Target, an MmcQ/YjbR family DNA-binding protein from a Chloroflexota bacterium: MTDRSNGHGPSDLAAAVELAVAGLDDVERREAESAVEFARAGRVFAVVEGQSASYRLTPAVARAALGTPDTTPSQRGSDWVTFRPLTLDRFALDRAIAWLESAWRKAAT

Starting binder, a nanobody (VHH): DVQLVESGGGLVQPGGSLRLSCAASESIFGGRAMAWYRQGPGEQRELVAVINKDGSPKYADSVKGRFTISRDNAKNMVYLLMSNLRPEDTAVYYCNRVFKSPWGQGTQVTVSS

Here is the predicted structure of the unmutated complex.
Amino acid sequence: MTDRSNGHGPSDLAAAVELAVAGLDDVERREAESAVEFARAGRVFAVVEGQSASYRLTPAVARAALGTPDTTPSQRGSDWVTFRPLTLDRFALDRAIAWLESAWRKAAT
Amino acid sequence: DVQLVESGGGLVQPGGSLRLSCAASESIFGGRAMAWYRQGPGEQRELVAVINKDGSPKYADSVKGRFTISRDNAKNMVYLLMSNLRPEDTAVYYCNRVFKSPWGQGTQVTVSS
């Protein structure tokens, strides 16, 4: 009922990530109280929660991501990055989608 | 050397229909999930519909039930059939891969009485 995917306003990161996931193969979606997890072969690679998305990335990609605005290390693990853009402009949308694909590729192993 | 050309836009009354087309090069299209995006006046670009390589579609809530995305893999074409159009659907519509490539010029859709 309290589904945060109900619109595509500039600040709706969760909805954009959920829609982009439809372009990835073999994704398992798990809904929890405050978060939606996306997994490949049982390995969670991305999580959307409130106004943020978190991605499990290779060390190189994680370092690069942390050099960009609105990113922080995640308590989910050392290979996780959290992205919380104040405005979902086209550059924020591009980063959110690119990291989603990168995380999905990493989850293959 | 990227070719991605959107067409089919125009002026239409509320409640009307349009069918957008996207011609893409094989290097953009082949084996890839494709999407339509839109950007309205003074707004940010938003993802509207996605179609996976197998033809499975998904839609933004704002267009669900009114828009239909489809693809023709033999012709490297993506389509967006828009029905029951509303003034809020006024935007430049862009076709692209879901996962990054250069943008085309887009096609303007204007819904106005």

Residues are numbered sequentially along each chain, not by an antibody scheme. The site centres on the target's helical Leu19, Ala20, Ala22 and Gly23, followed by Leu24 and Asp25 in a loop, and extends to Asp89, Arg90, Leu93, Ile97 and Glu101. The nanobody meets it with all three CDR loops and part of its framework. All structures and binding effects described here are computed, not measured. Each variant is built on and compared with the baseline, the best design up to that point.

## Variant 1: Val50 to Ile

The binder's Val50, in CDR2, rests against target Leu19 and Ala22. With Ile there, the modelled interaction gets weaker. Ile keeps Leu19 but trades Ala22 for Ala20, and the nanobody shifts, bringing its Gln44 to target Leu88 and its Glu46 into a salt bridge with target Arg4. The extra carbon probably disturbs a close fit against the helix.

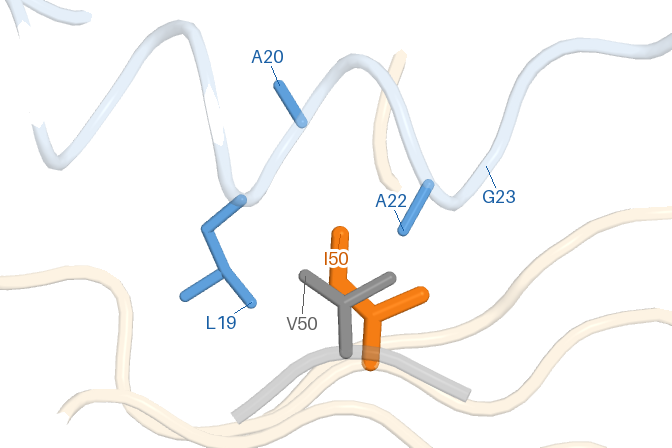
Val50 to Ile near target Leu19, Ala20, Ala22 and Gly23, with the old side chain gray, the new one orange and target residues blue. Each close-up shows one of several predicted models, with close polar atoms joined by dashes; the text goes by what most predictions agree on, which may be fewer bonds.

## Variant 2: Ala33 to Tyr, Lys53 to Arg

Binder Ala33, in CDR1, lies against target Gly23, while Lys53, in CDR2, forms a salt bridge with target Asp25. The pair of mutations is predicted to be severely damaging, and no reliable binding position emerges. Arg keeps the positive charge, so crowding by Tyr is the likelier cause, though the two are not separated.

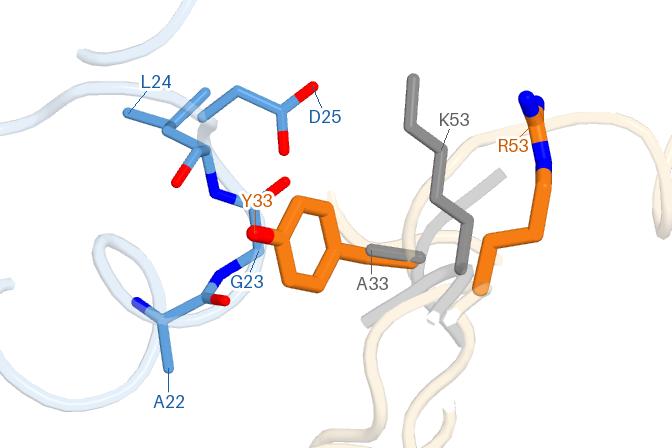
Ala33 to Tyr and Lys53 to Arg, laid onto the baseline pose beside target Ala22, Gly23, Leu24 and Asp25.

## Variant 3: Tyr59 to Trp, Val98 to Tyr

The binder's Tyr59, in CDR2, only grazes target Leu19, and its Val98, in CDR3, sits against target Ala20. The predicted effect is strongly negative, leaving the complex uncertain. Both mutations add bulk, and either could obstruct the approach to the helix.

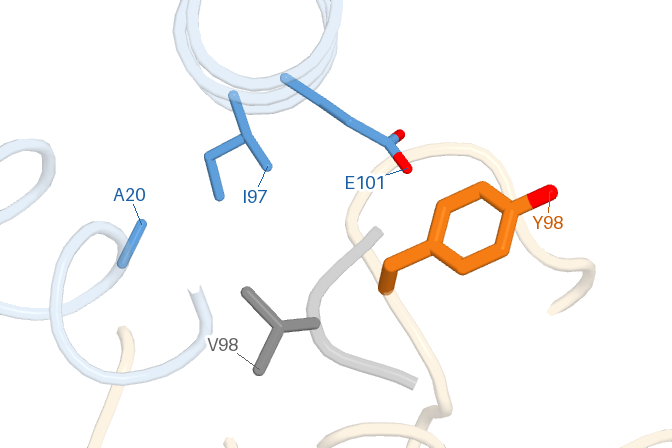
Val98 to Tyr, laid onto the baseline pose near target Ala20, Ile97 and Glu101.

## Variant 4: Ala33 to Ser, Val50 to Thr

Binder Ala33 and Val50 together cover target Leu19, Ala22 and Gly23. The modelled interaction becomes much weaker, and the nanobody cannot be placed with confidence. Sizes change little, but each mutation introduces a hydroxyl, which is costly to bury without a hydrogen-bond partner. Either or both may be responsible.

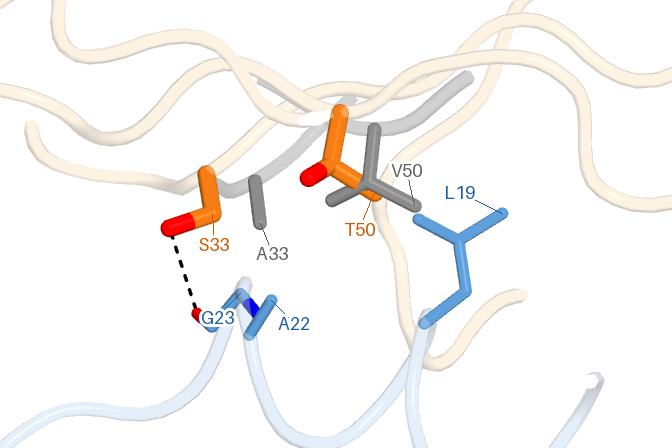
Val50 to Thr and Ala33 to Ser beside target Leu19, Ala22 and Gly23.

## Variant 5: Tyr59 to Ile

Binder Tyr59 has just a marginal contact with target Leu19. Replacing it with Ile is predicted to be advantageous, and this variant becomes the baseline. Ile touches Leu19 just as lightly, but the pose shifts. The smaller side chain may let the nanobody settle differently, although its own contact does not explain the gain.

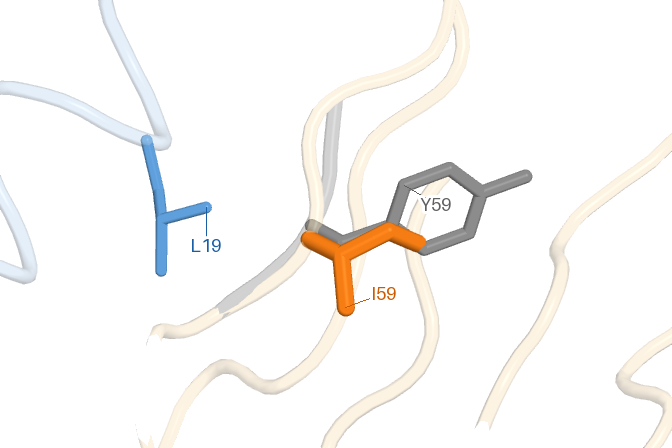
Tyr59 to Ile next to target Leu19.

## Variant 6: Ala33 to Leu

The methyl group of binder Ala33 faces target Gly23. Leu has a strongly negative predicted effect and yields no dependable pose. Because Leu is also nonpolar, size is the probable problem: glycine lets a partner come very close to the backbone, where a long side chain may have no room.

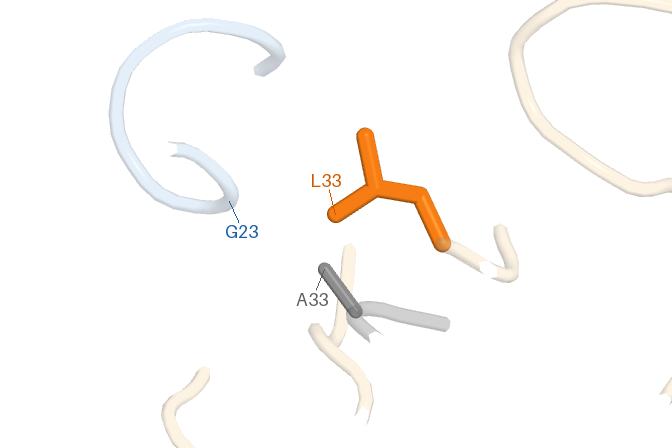
Ala33 to Leu opposite target Gly23.

## Variant 7: Ala33 to Val, Lys58 to Tyr

Binder Ala33 contacts target Gly23, and in this baseline Lys58, in CDR2, lies along target Glu18, Leu19 and Ala22. The combination is predicted to be highly damaging, with no convincing arrangement of the two proteins. Val may crowd Gly23, while Tyr replaces a flexible, positive chain near an acidic residue with a rigid ring. Their effects cannot be told apart.

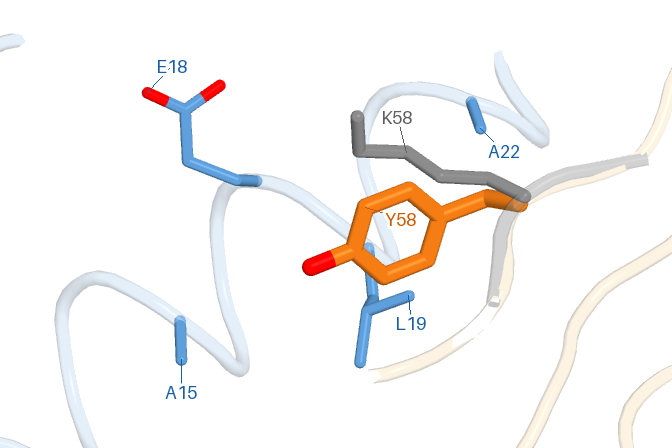
Lys58 to Tyr, laid onto the baseline pose near target Ala15, Glu18, Leu19 and Ala22.

## Variant 8: Val98 to Thr

Binder Val98 makes a nonpolar contact with target Ala20. Thr makes the modelled interaction far weaker, even though it still touches Ala20. The two side chains have nearly the same shape, so the loss probably comes from placing a hydroxyl in a hydrophobic environment.

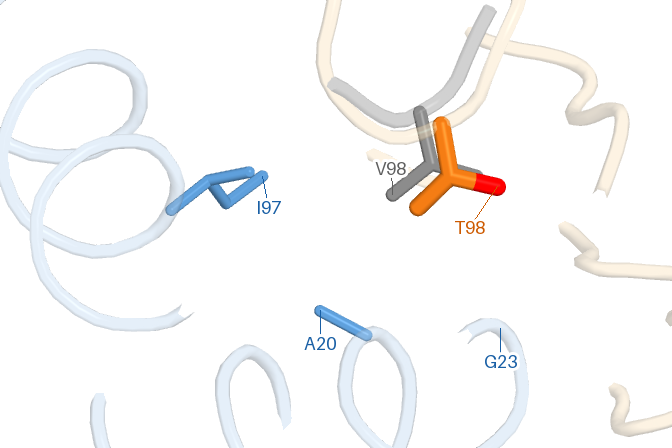
Val98 to Thr near target Ala20, Gly23 and Ile97.

## Variant 9: Gly30 to Ser, Arg32 to Lys

Neither of these CDR1 residues of the binder holds a steady contact with the target. The predicted effect is positive, and both mutations enter the baseline. The new residues make no lasting contact either, so the benefit is unexplained and belongs only to the pair. An influence on the loop carrying binder Ala33 is possible.

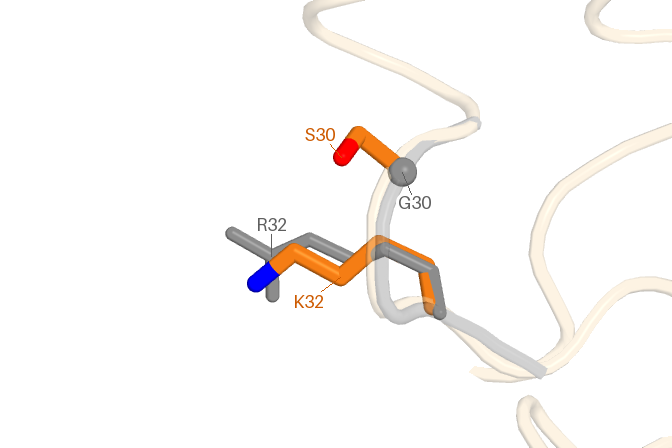
Gly30 to Ser and Arg32 to Lys, with no target residue close enough to be drawn.

## Variant 10: Val50 to Ile

In the updated baseline, binder Val50 still meets target Leu19 and Ala22. Here Ile is predicted to be very damaging. It retains only Ala22, and the nearby binder Asn52 loses both its packing against target Gly23 and a hydrogen bond to target Asp25. As in variant 1, the larger side chain seems to unseat CDR2.

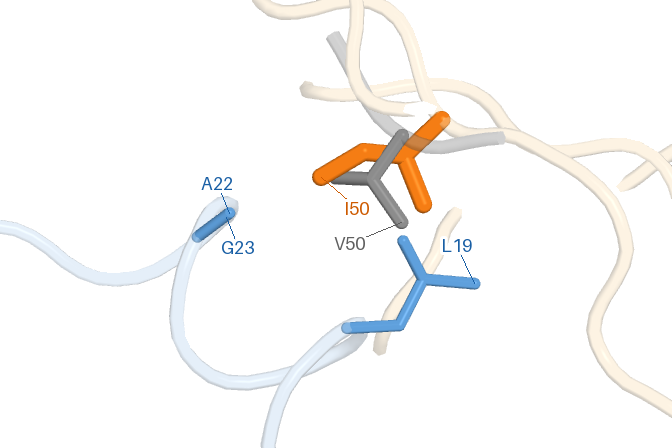
Val50 to Ile beside target Leu19, Ala22 and Gly23.

## Variant 11: Asn52 to Ser, Ile59 to Val

Binder Asn52, in CDR2, hydrogen-bonds to target Asp25 and the backbone of target Ala22, and leans on Gly23. Binder Ile59 brushes target Leu19. The mutations are predicted to be tolerated, with no clear gain, and are not kept. Ser merely grazes Ala22, and Val remains at the edge of Leu19. A new hydrogen bond from binder Gln44 to the backbone of target Arg90 may offset the lost bonds.

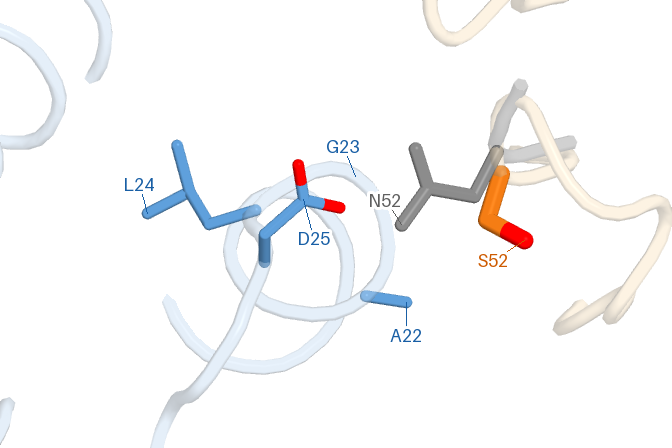
Asn52 to Ser near target Ala22, Gly23, Leu24 and Asp25.

## Variant 12: Ser101 to Gly

Binder Ser101, in CDR3, has no persistent contact with the target. With Gly, the modelled interaction gets stronger, and the mutation is carried forward. Gly makes no steady contact itself, but the binder's framework Glu88 now packs against target Arg4 and forms a backbone hydrogen bond with it. Added backbone freedom may help CDR3 settle, though the link is uncertain.

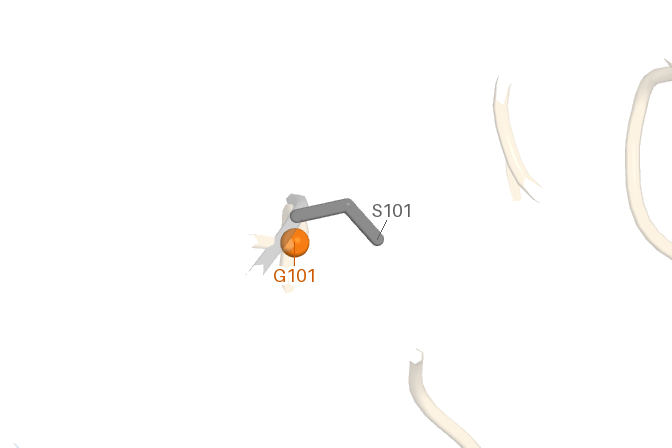
Ser101 to Gly, with no target residue near enough to be shown.

## Variant 13: Ile59 to Val

Binder Ile59 sits at the fringe of target Leu19. The predicted effect of Val is neutral, so Ile stays. The light contact persists, but binder Glu88 loses its hold on target Arg4, and binder Glu43 loses a salt bridge to the same residue. The Arg4 contacts therefore appear to contribute little.

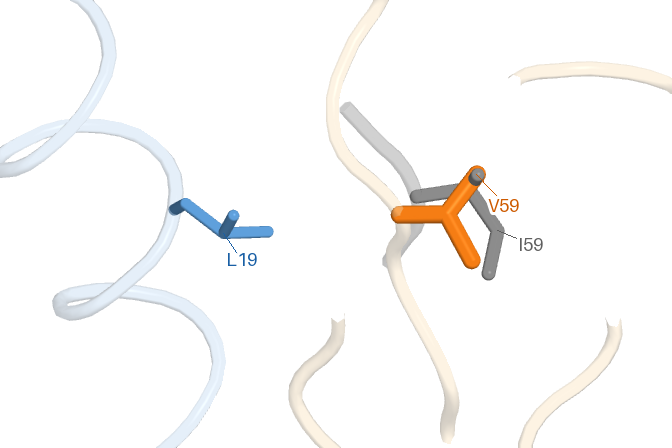
Ile59 to Val next to target Leu19.

## Variant 14: Val50 to Ile, Val98 to Glu

Binder Val50 lies on target Leu19 and Ala22, and binder Val98 on target Ala20. The modelled interaction weakens sharply, and no trustworthy pose is found. Ile50 is already unfavorable alone, and Glu98 would bring a charge to a spot that seems to reject even a hydroxyl, so both may contribute.

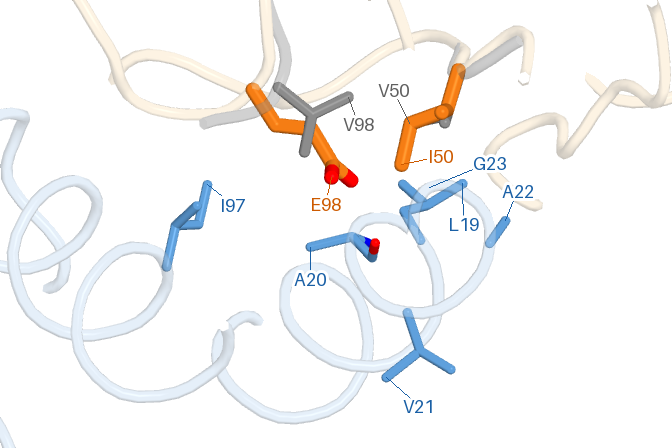
Val50 to Ile and Val98 to Glu, laid onto the baseline pose near target Leu19 through Gly23 and Ile97.

## Variant 15: Asn52 to Thr

The binder's Asn52 contacts target Gly23 and bridges the Ala22 backbone and Asp25 through hydrogen bonds. Thr is predicted to be damaging. It keeps only a faint contact with Ala22, and binder Glu88 stops packing against target Arg4. Ser gives up the same hydrogen bonds in variant 11 without a net penalty, so Thr's branched shape or the absence of a compensating contact may matter.

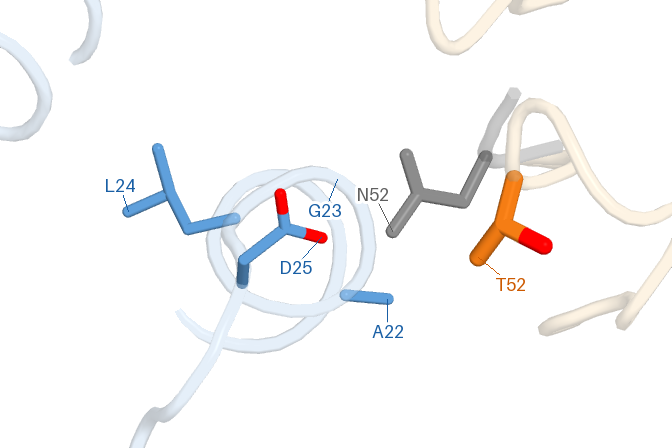
Asn52 to Thr near target Ala22, Gly23, Leu24 and Asp25.

## Variant 16: Ala33 to Gly, Lys58 to Arg

Binder Ala33 covers target Gly23, while binder Lys58 runs past target Glu18, Leu19 and Ala22. The predicted effect is negative. Gly makes no stable contact, and Arg keeps Leu19 and Ala22 but not Glu18. Binder Asn52 also lets go of target Gly23 and Asp25, and binder Glu43 loses its salt bridge to target Arg4. Removing the methyl may leave a gap, but Arg could share the blame.

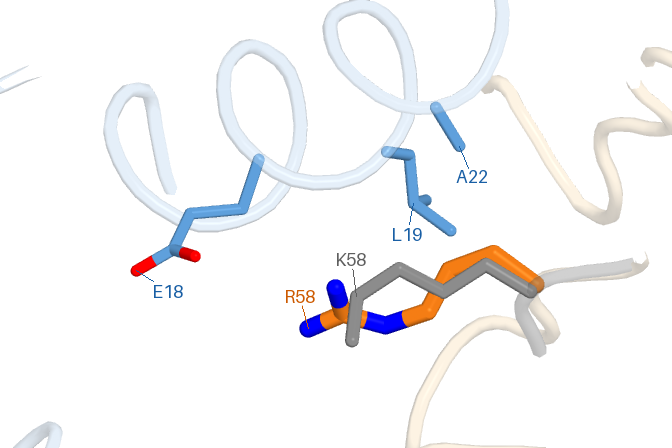
Lys58 to Arg beside target Glu18, Leu19 and Ala22.

## Variant 17: Phe99 to Met

Binder Phe99, in CDR3, spans target Ala20, Gly23, Leu24, Ile97 and Glu101. With Met, the modelled interaction is far weaker. Met reaches Leu24, Ile97 and Glu101 but misses Ala20 and Gly23. Binder Lys100 gains a salt bridge to target Asp94, while the salt bridge and backbone hydrogen bond to target Arg4 disappear. A slender, flexible chain probably cannot fill the space as the flat ring does.

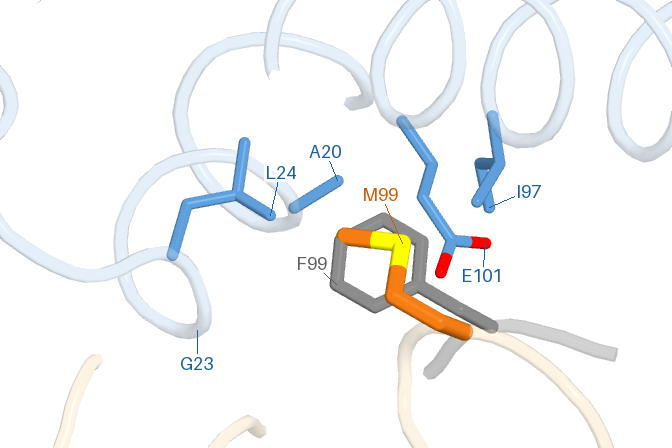
Phe99 to Met among target Ala20, Gly23, Leu24, Ile97 and Glu101.

## The resulting design

The best design overall is variant 12, which carries Gly30 to Ser, Arg32 to Lys, Tyr59 to Ile and Ser101 to Gly. Its interface is modelled with confidence, and its predicted binding is much better than that of the starting nanobody.

Final sequence: DVQLVESGGGLVQPGGSLRLSCAASESIFSGKAMAWYRQGPGEQRELVAVINKDGSPKIADSVKGRFTISRDNAKNMVYLLMSNLRPEDTAVYYCNRVFKGPWGQGTQVTVSS

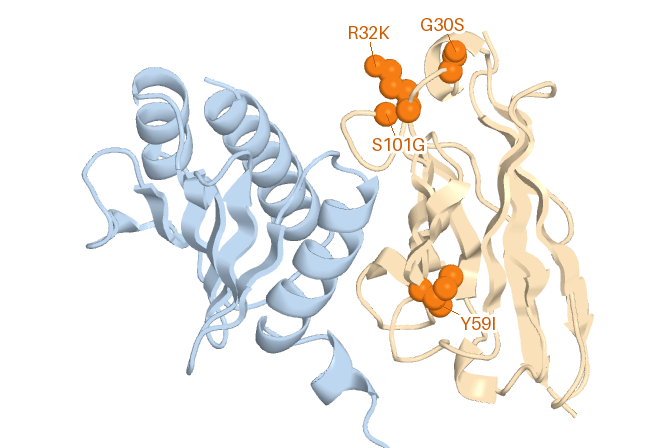
The final complex, with the target pale blue, the binder pale orange and side chains that differ from the start as orange spheres.

## What the target wants

The predictions favor a close, nonpolar fit over the target's Leu19 to Gly23 stretch. On the binder, this means Ala at 33 opposite Gly23, Val at 50 against Leu19 and Ala22, Val at 98 against Ala20, and the Phe ring at 99 reaching from this helix to Ile97 and Glu101. Single mutations argue against extra bulk at 33 or 50, polarity at 98 and a flexible chain in place of the ring at 99.

Around this core, the favored design keeps Asn52 for hydrogen bonds to target Ala22 and Asp25, Lys53 for a salt bridge to Asp25, and Lys58 beside target Glu18. Position 52 accepts Ser in one combination but not Thr, and neither lysine is tested alone. The binder's framework Leu47 and Tyr37 add untested hydrophobic contacts with target Leu19, Ala20 and Leu93, while its acidic contacts with target Arg4 look optional.

The predicted gains come from binder positions that touch the target lightly or not steadily: a medium aliphatic residue at 59, Ser30 with Lys32, and Gly at 101. The models thus favor preserving the tightly fitted core and adjusting the loop residues around it.